Side-chain changes in a minibinder against a nucleoside 2-deoxyribosyltransferase

This site posed a familiar chemical problem: how to cover exposed leucines, alanines and a methionine without stranding the polar groups around them. The target was a nucleoside 2-deoxyribosyltransferase from a Gemmatimonadota bacterium, and the binder was a helical protein of 84 residues. Nothing was measured in a laboratory, and every structure and outcome came from computation.

The target sequence was: MNNEINDPILPEPKTEAAKQARKNFERQLKEQERQEQQIAFSILIWGMSPEKNDPIVKKRKDIGTQLLEDGHNAMFSEDLTNLSNDRDRSEKSNEFAQANAADLVIILIEDSPSALAEACDFCNHPDLAPKIYVMAPNSYKTGYAGQGALQELDEGYGGVYWYQEGEVEACHLLTQASKRVKARRSMAYRHKTRESN

The starting binder was: MSKVSNGKKKNARLFVYNYIKFQVRIFIELDLKGFTDEIKKIFLKYALFYINKYLEEYFDVDDEIIEELVEEAEEYIKKILKKL

Predicted structure:
């Protein structure tokens, strides 16, 4: 048998120049990750009134808490404007001002036709649609909204998560919201870096 | 002096300034018949109320730190509103 079997010698760089290039690359990756973590968003979280006793209310709060811990300015719509008592403005005007000022709008829809209709109204605004992320019951996917405004939002911007009945009390909605925000943070970092060049 | 670490106070302060920026953006977007002194007072009152609420509810800081940050927020908001 003329096969010499040695421990495999991996094609790792052994020259000082190659080791330095790898070290520089690894440092650049760590610096990029650190800079991405410094990007903070103003995030509006719409959903069922916090006074209601419903699992989705706790989920809305959990999402807000996690995003605050991640360094974002996550706010509930109820806590951003008390100018709704100002007689010179409509309620809809307040909601648009909040959405226009936000970097992201996360909408948690419970099993409610009225909540669904409100979400669809905002999704139909082309200036708002790119920043909207809707989490809606999967039962609505085949209905009027799921084949209309929310389908367009999902196909155009990937802006819908259709959740199953049991997911409200599990980690799924939190996981999906966090992934959406992380994706937007990474996109914003790449855009910022291109402008700096 | 509070026993709260500098890290917790720093995080709470960062929230306060980011919240103020968010609320000011909303206020500008509303454009309520210009920025009269009456509307500015209403905005300031509500902004400080919610800053206090969030500091109490979501941040592990003592009442002394909360009071300090709310006073700091008031001065910063007034500075911004003066330019409007």
């Amino acid at each position: 048998m003329n096969n010499e079997i040695n421990d495999p010698i991996l094609p790792e760089p052994k020259t000082e120049a190659a080791k330095q290039a790898r070290k520089n690359f690894e440092r650049q990756l760590k610096e990029q990750e650190r800079q991405e973590q410094q990007i903070a968003f103003s995030i509006l979280i719409w959903g069922m009134s916090p006074e209601k006793n419903d699992p989705i209310v706790k989920k809305r709060k959990d999402i807000g808490t996690q995003l605050l811990e991640d360094g974002h300015n996550a706010m509930f719509s109820e806590d951003l404007t008390n100018l709704s008592n100002d007689r010179d403005r409509s309620e809809k005007s307040n909601e648009f001002a909040q959405a226009n000022a936000a970097d992201l709008v996360i909408i948690l829809i419970e099993d409610s036709p009225s909540a669904l209709a409100e979400a669809c109204d905002f999704c139909n605004h082309p200036d708002l649609a790119p920043k909207i992320y809707v989490m809606a019951p999967n039962s609505y996917k085949t209905g009027y909204a799921g084949q209309g405004a929310l389908q367009e939002l999902d196909e155009g911007y990937g802006g819908v998560y259709w959740y199953q009945e049991g997911e409200v009390e599990a980690c799924h909605l939190l996981t999906q919201a966090s992934k959406r925000v992380k994706a937007r943070r990474s996109m914003a970092y790449r855009h910022k870096t291109r402008e700096s060049n | 002096m509070s026993k709260v670490s500098n890290g917790k106070k720093k995080n709470a302060r960062l929230f306060v300034y980011n919240y103020i920026k968010f609320q000011v953006r909303i206020f500008i977007e509303l454009d309520l018949k210009g920025f009269t002194d009456e509307i500015k007072k209403i905005f300031l009152k509500y902004a400080l109320f919610y800053i206090n609420k969030y500091l109490e509810e979501y941040f592990d800081v003592d009442d002394e730190i909360i009071e300090e940050l709310v006073e700091e927020a008031e001065e910063y908001i007034k500075k911004i509103l003066k330019k409007l």

The binder laid its first helix across the site, with its second helix alongside. Each candidate was compared with the reference, meaning the best design up to that point.

Tyr54Leu, in the binder's second helix, left the ranking about where it was. The tyrosine had rested against the target's Met75 and Asp79 and hydrogen-bonded to the aspartate. Leucine, lacking a hydroxyl, kept only the packing on Asp79. New contacts from the binder's Gln23 and Phe27 to the target's Thr81 and Leu83 may have compensated. The starting design remained the reference.

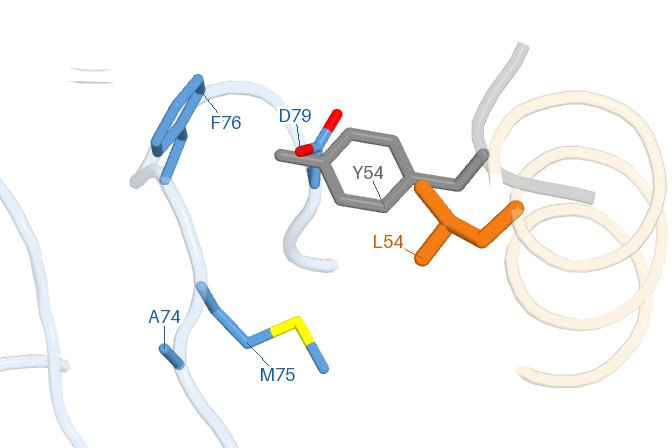
Tyr54Leu near the target's Met75 and Asp79, with the old side chain gray, the new one orange and target residues blue. Only one of the repeated predictions is pictured each time, with dashes for its possible hydrogen bonds; the description keeps to bonds found in a majority of the models.

Phe22Arg, in the first helix, ranked far lower. The phenylalanine had nestled among the target's Ser42, Met75, Leu80, Ala101 and Ala102, and with arginine the calculation found no reliable placement for the binder. A charged group was probably a poor occupant for this largely nonpolar pocket.

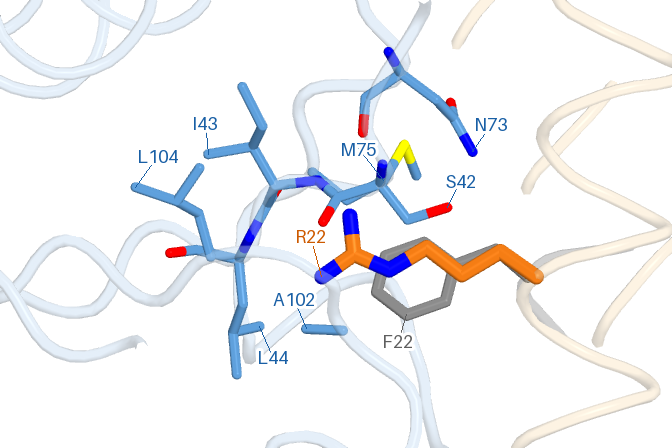
Phe22Arg laid onto the earlier pose, with the target's Ser42, Met75 and Ala102.

Asn18Thr made no real difference and was set aside. This first-helix position had packed against the target's Asn73 and formed a hydrogen bond to it involving the backbone. Threonine kept the packing without the bond, while the binder's Phe27 picked up the target's Leu83. That hydrogen bond appeared dispensable here.

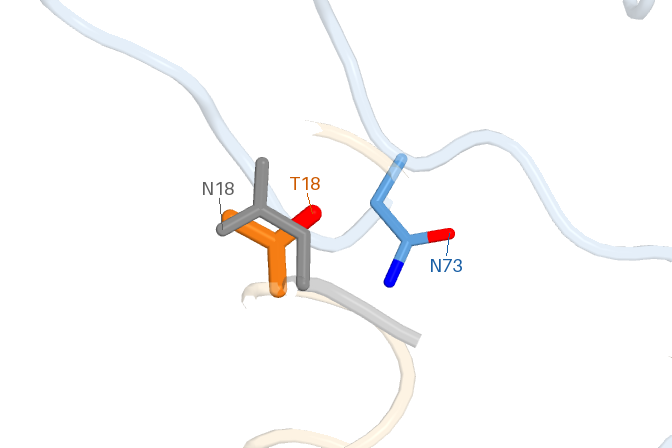
Asn18Thr beside the target's Asn73.

The calculation disfavored Leu30Asp. At the end of the first helix, the leucine had covered the target's Leu83, Asn94 and Ala97, whereas the aspartate variant had no dependable pose. A short carboxylate would offer little nonpolar surface and be costly to pull out of water.

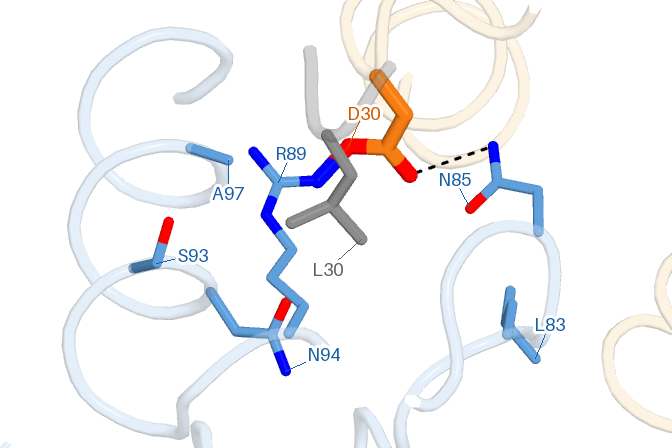
Leu30Asp with the target's Leu83, Asn94 and Ala97.

Lys33His ranked level with the reference and was not kept. Neither residue, in the loop between the binder's helices, made a lasting contact with the target, so the positive charge seemed to contribute little.

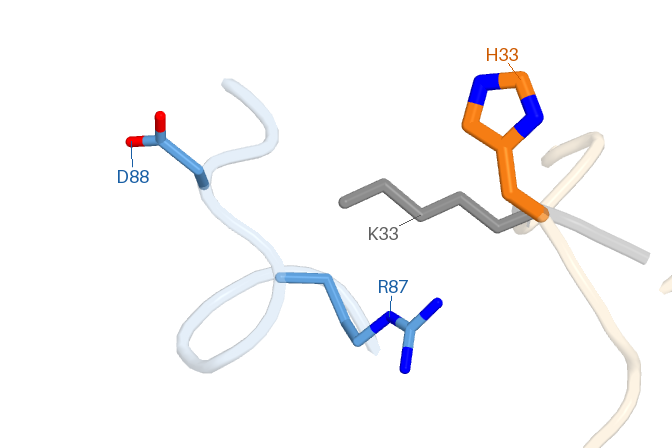
Lys33His with the target's Arg87 and Asp88.

Leu30Gln was strongly disfavored, and again the binder could not be placed with confidence. Glutamine is uncharged and longer than aspartate, yet it too failed to replace leucine against the target's Leu83 and Ala97. This suggested a need for hydrophobic surface, beyond simply avoiding charge.

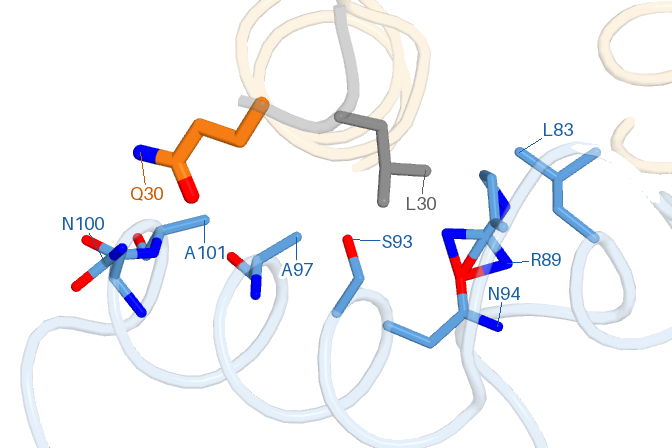
Leu30Gln laid onto the earlier pose, with the target's Leu83, Asn94 and Ala97.

With Tyr50His, in the second helix, the ranking hardly moved. Tyrosine had leaned on the target's Asp79 and hydrogen-bonded to its Asn82. Histidine kept the packing and bonded to the Asp79 backbone instead, apparently an even trade. Nearby, the binder's Gln23 and Tyr46 reached the target's Thr81, while the binder's Ile26 slipped off the target's Ala101. The reference was unchanged.

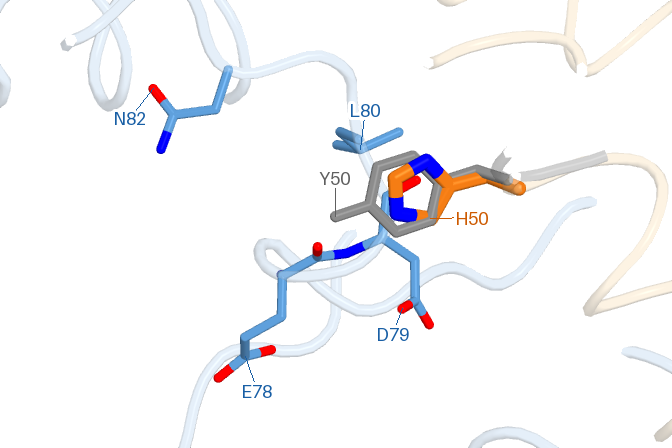
Tyr50His with the target's Asp79 and Asn82.

Lys53Pro ranked higher and became the new reference. The lysine, in the second helix, had formed a salt bridge with the target's Asp79, whereas proline made no persistent contact. The contacts did not explain the gain. Proline lacks a backbone NH and can bend a helix, so it may have adjusted the binder's shape, but that remained conjecture.

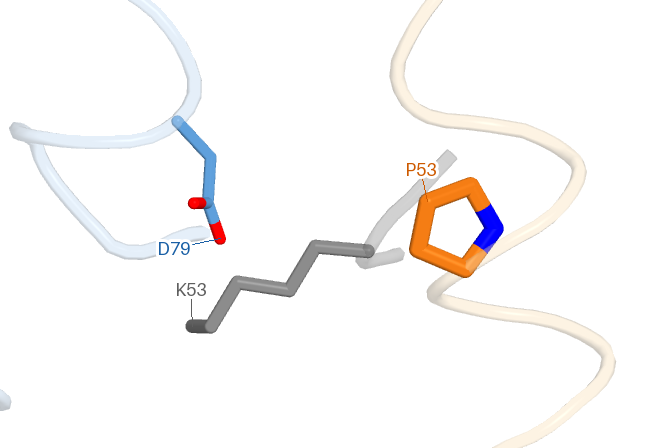
Lys53Pro near the target's Asp79.

The pair Leu30Glu/Leu84Phe ranked far below this new reference and gave no trustworthy pose. The binder's Leu30 had covered the target's Leu83, Asn94 and Ala97, with a backbone hydrogen bond to Arg89. Leu84, at the binder's C-terminus, had only grazed the target's Ala21. Glutamate fitted the pattern of polar residues faring poorly at position 30, although its share could not be separated from that of the phenylalanine.

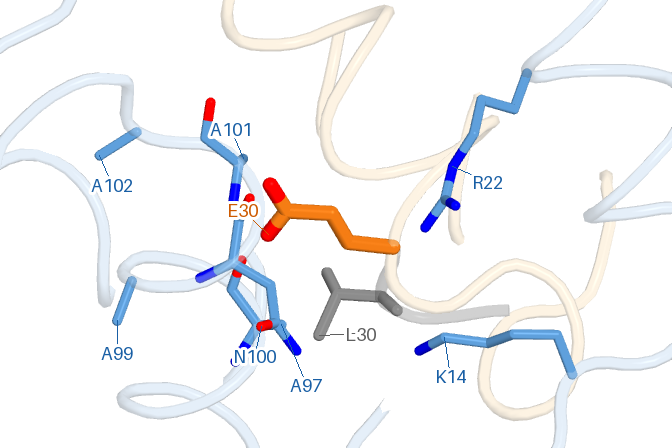
Leu30Glu laid onto the earlier pose, with the target's Ala97, Asn100 and Ala101.

Ile39Val was neither favored nor disfavored, and was not adopted. The isoleucine, early in the second helix, had no regular partner on the target, and valine merely brushed the target's Asn85. The binder's Phe22 also gained contact with the target's Ile43. Losing one carbon at this peripheral position seemed to matter little.

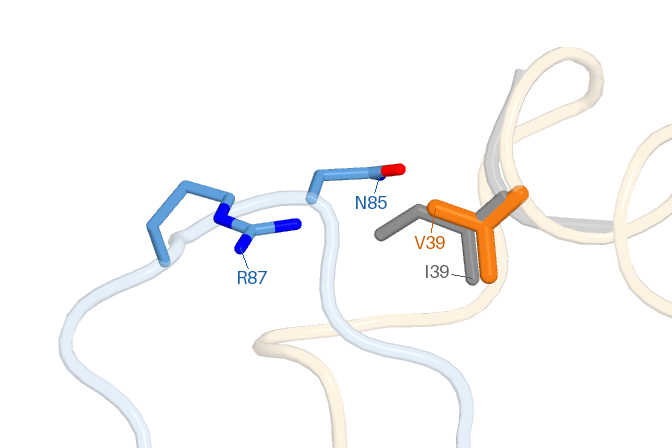
Ile39Val with the target's Asn85 and Arg87.

Asp31Thr dropped far down the ranking. From the binder's loop, aspartate had hydrogen-bonded to both the backbone and side chain of the target's Thr15, and had packed on Thr15 and Ala18. Threonine held none of these contacts. The binder's Phe43 and Tyr46 also left the target's Leu83, and its Ile26 left the target's Ala101, though its Arg25 gained a bond to the Ala101 backbone. The carboxylate, a good hydrogen-bond acceptor, may have anchored the loop and steadied the neighboring packing.

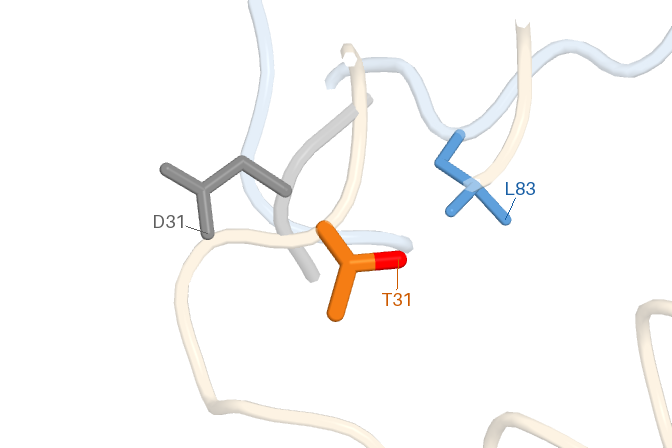
Asp31Thr, with the old binder laid onto the new pose and the target's Leu83 drawn.

Phe43His was also heavily disfavored, leaving the binder's placement uncertain. The phenylalanine had reached from the second helix to the target's Leu83. Histidine's smaller, more polar ring was probably a poorer partner for leucine, and it may also have disturbed the packing between the binder's own helices.

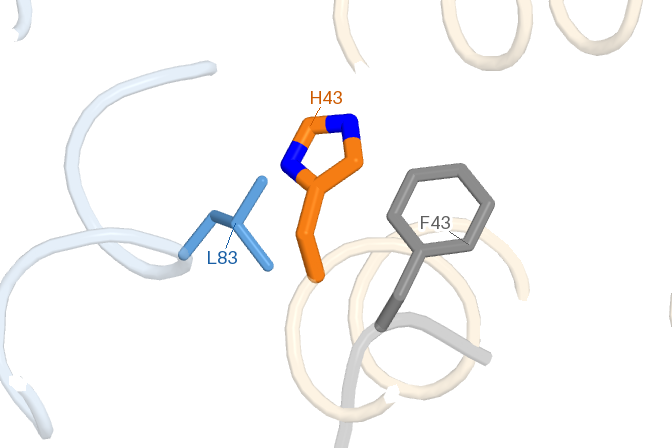
Phe43His laid onto the earlier pose, with the target's Leu83.

Phe22Met ranked far lower. Methionine still touched the target's Ser42, Ala101 and Ala102, but no longer Met75 or Leu80. The binder's Phe15 and Leu30 also lost their respective contacts with the target's Met75 and Asn94. Being hydrophobic was apparently not enough, since a thin, flexible chain did not span the pocket as the broad ring had.

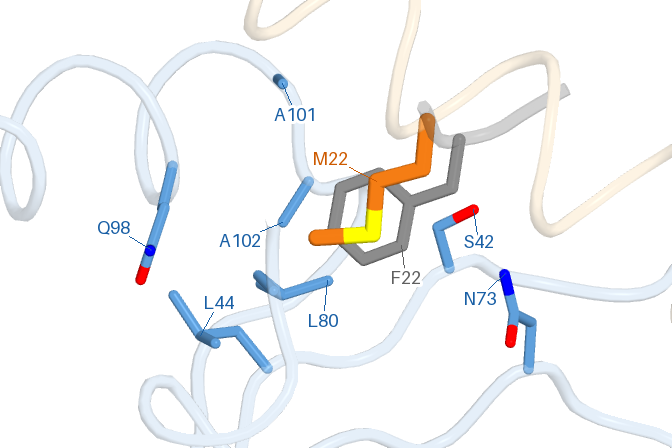
Phe22Met with the target's Ser42, Leu80, Ala101 and Ala102.

The calculation ranked Leu84Val below the reference. Shortening the binder's terminal side chain removed its faint contact with the target's Ala21, while the binder's Arg25 gained hydrogen bonds to the target's Ser42 and Ala101 backbone. These changes did not readily account for the decline.

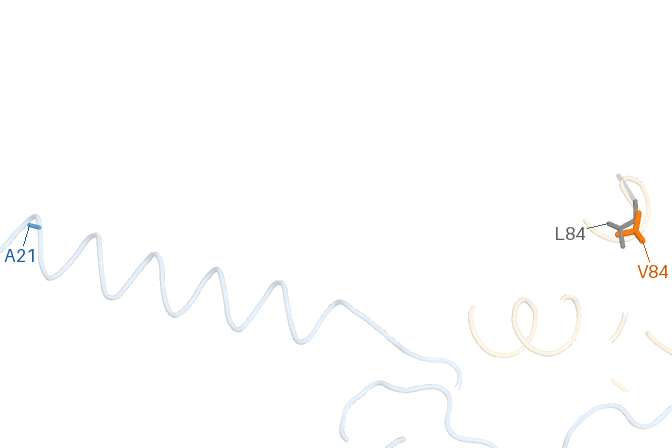
Leu84Val near the target's Ala21.

Phe22Leu/Leu84Asn was disfavored. Leucine at binder position 22 kept the target's Ser42, Met75, Leu80 and Ala101 but missed Ala102, and the terminal asparagine lost the light touch on the target's Ala21. The binder's Tyr19 gained contacts with the target's Asp79 and Leu80, but its Phe43 and Tyr46 came away from the target's Leu83. Leucine may have underfilled the pocket, but other replacements at both positions had already ranked lower, so neither mutation could be singled out.

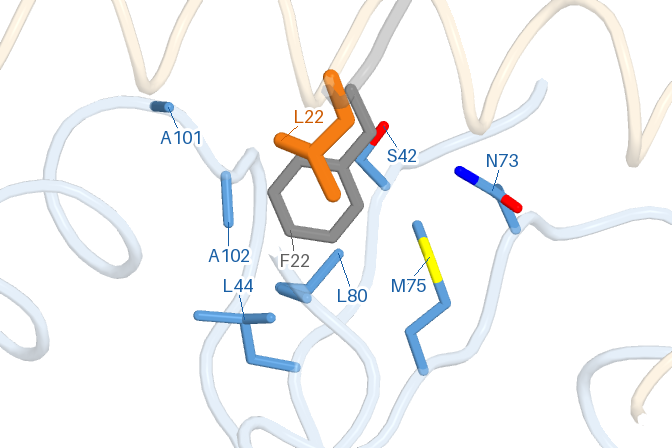
Phe22Leu with the target's Ser42, Met75, Leu80, Ala101 and Ala102.

Asn11Lys/Tyr50Val was favored, and both mutations joined Pro53 in the reference. In the first helix, asparagine had lacked a stable partner, whereas lysine just reached the target's Glu69, an opposite charge. In the second, valine packed on the target's Asp79 as tyrosine had. Meanwhile the binder's Arg25 lost a salt bridge with the target's Asp103, and its Tyr46 left the target's Leu83. Charge attraction or reduced bulk could have helped, but neither mutation was tested alone.

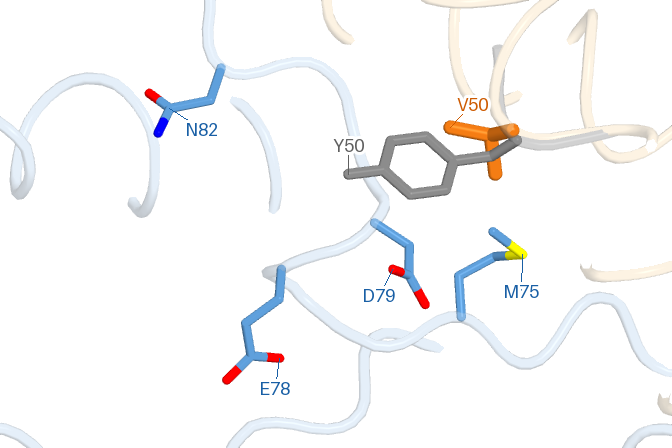
Tyr50Val with the target's Met75, Asp79 and Asn82.

Asp37Glu ranked lower. Neither acid, near the start of the second helix, was in sustained contact with the target, yet the binder's Ile26 and Leu32 lost their respective contacts with the target's Ala97 and Arg89. The effect was presumably indirect. Aspartate often stabilizes the beginning of a helix, and the longer glutamate may have unsettled the adjoining loop.

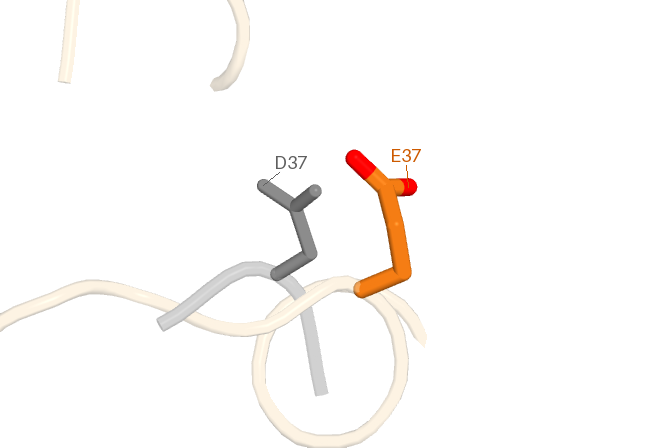
Asp37Glu, with no target residue close enough to be drawn.

Tyr46Gln ranked higher and was carried forward. From the second helix, tyrosine had packed on the target's Leu80 and Thr81 and hydrogen-bonded to the Leu80 backbone. Glutamine gave up that packing and bonded to the backbone of the target's Asn82. A slender, flexible amide may have suited the exposed peptide groups of this loop better than a bulky ring.

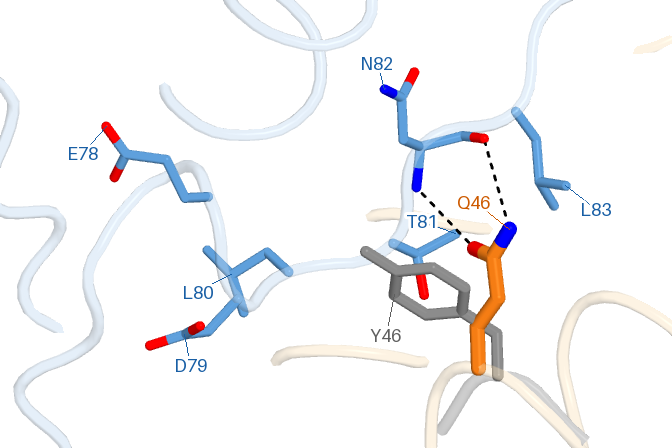
Tyr46Gln beside the target's Leu80, Thr81 and Asn82.

The best design overall therefore carried Asn11Lys/Tyr46Gln/Tyr50Val/Lys53Pro. It ranked far above the start, and its interface was predicted with confidence. In that model the binder's Lys11 formed a salt bridge with the target's Glu69, and its Phe43 rested on the target's Thr81.

Its sequence was: MSKVSNGKKKKARLFVYNYIKFQVRIFIELDLKGFTDEIKKIFLKQALFVINPYLEEYFDVDDEIIEELVEEAEEYIKKILKKL

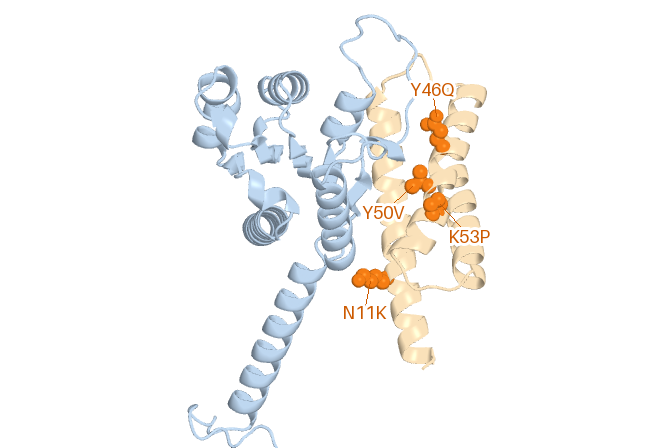
The final complex, with the target pale blue, the binder pale orange and the side chains that differ from the start as orange spheres.

For this target, the predictions favored a nonpolar center supplied by the binder's first helix. They preferred the broad ring of Phe22 between the target's Met75, Leu80 and Ala101, and the hydrophobic Leu30 against its Leu83 and Ala97. The binder's Phe15 and Ile26 extended that surface, though neither was varied. The calculation also preferred phenylalanine at binder position 43, aspartate at 31 and 37, and leucine at 84.

Around the rim, it favored the binder's Gln46 bonding to the target's loop backbone, Lys11 facing the target's Glu69 when introduced together with Val50, and, for reasons that stayed unclear, Pro53. Binder positions 18, 33, 39 and 54 tolerated the replacements tried. What the predictions argued against was a charged or slimmer side chain at 22, a polar one at 30 or 43, and the assumption that a residue with little target contact could be changed freely.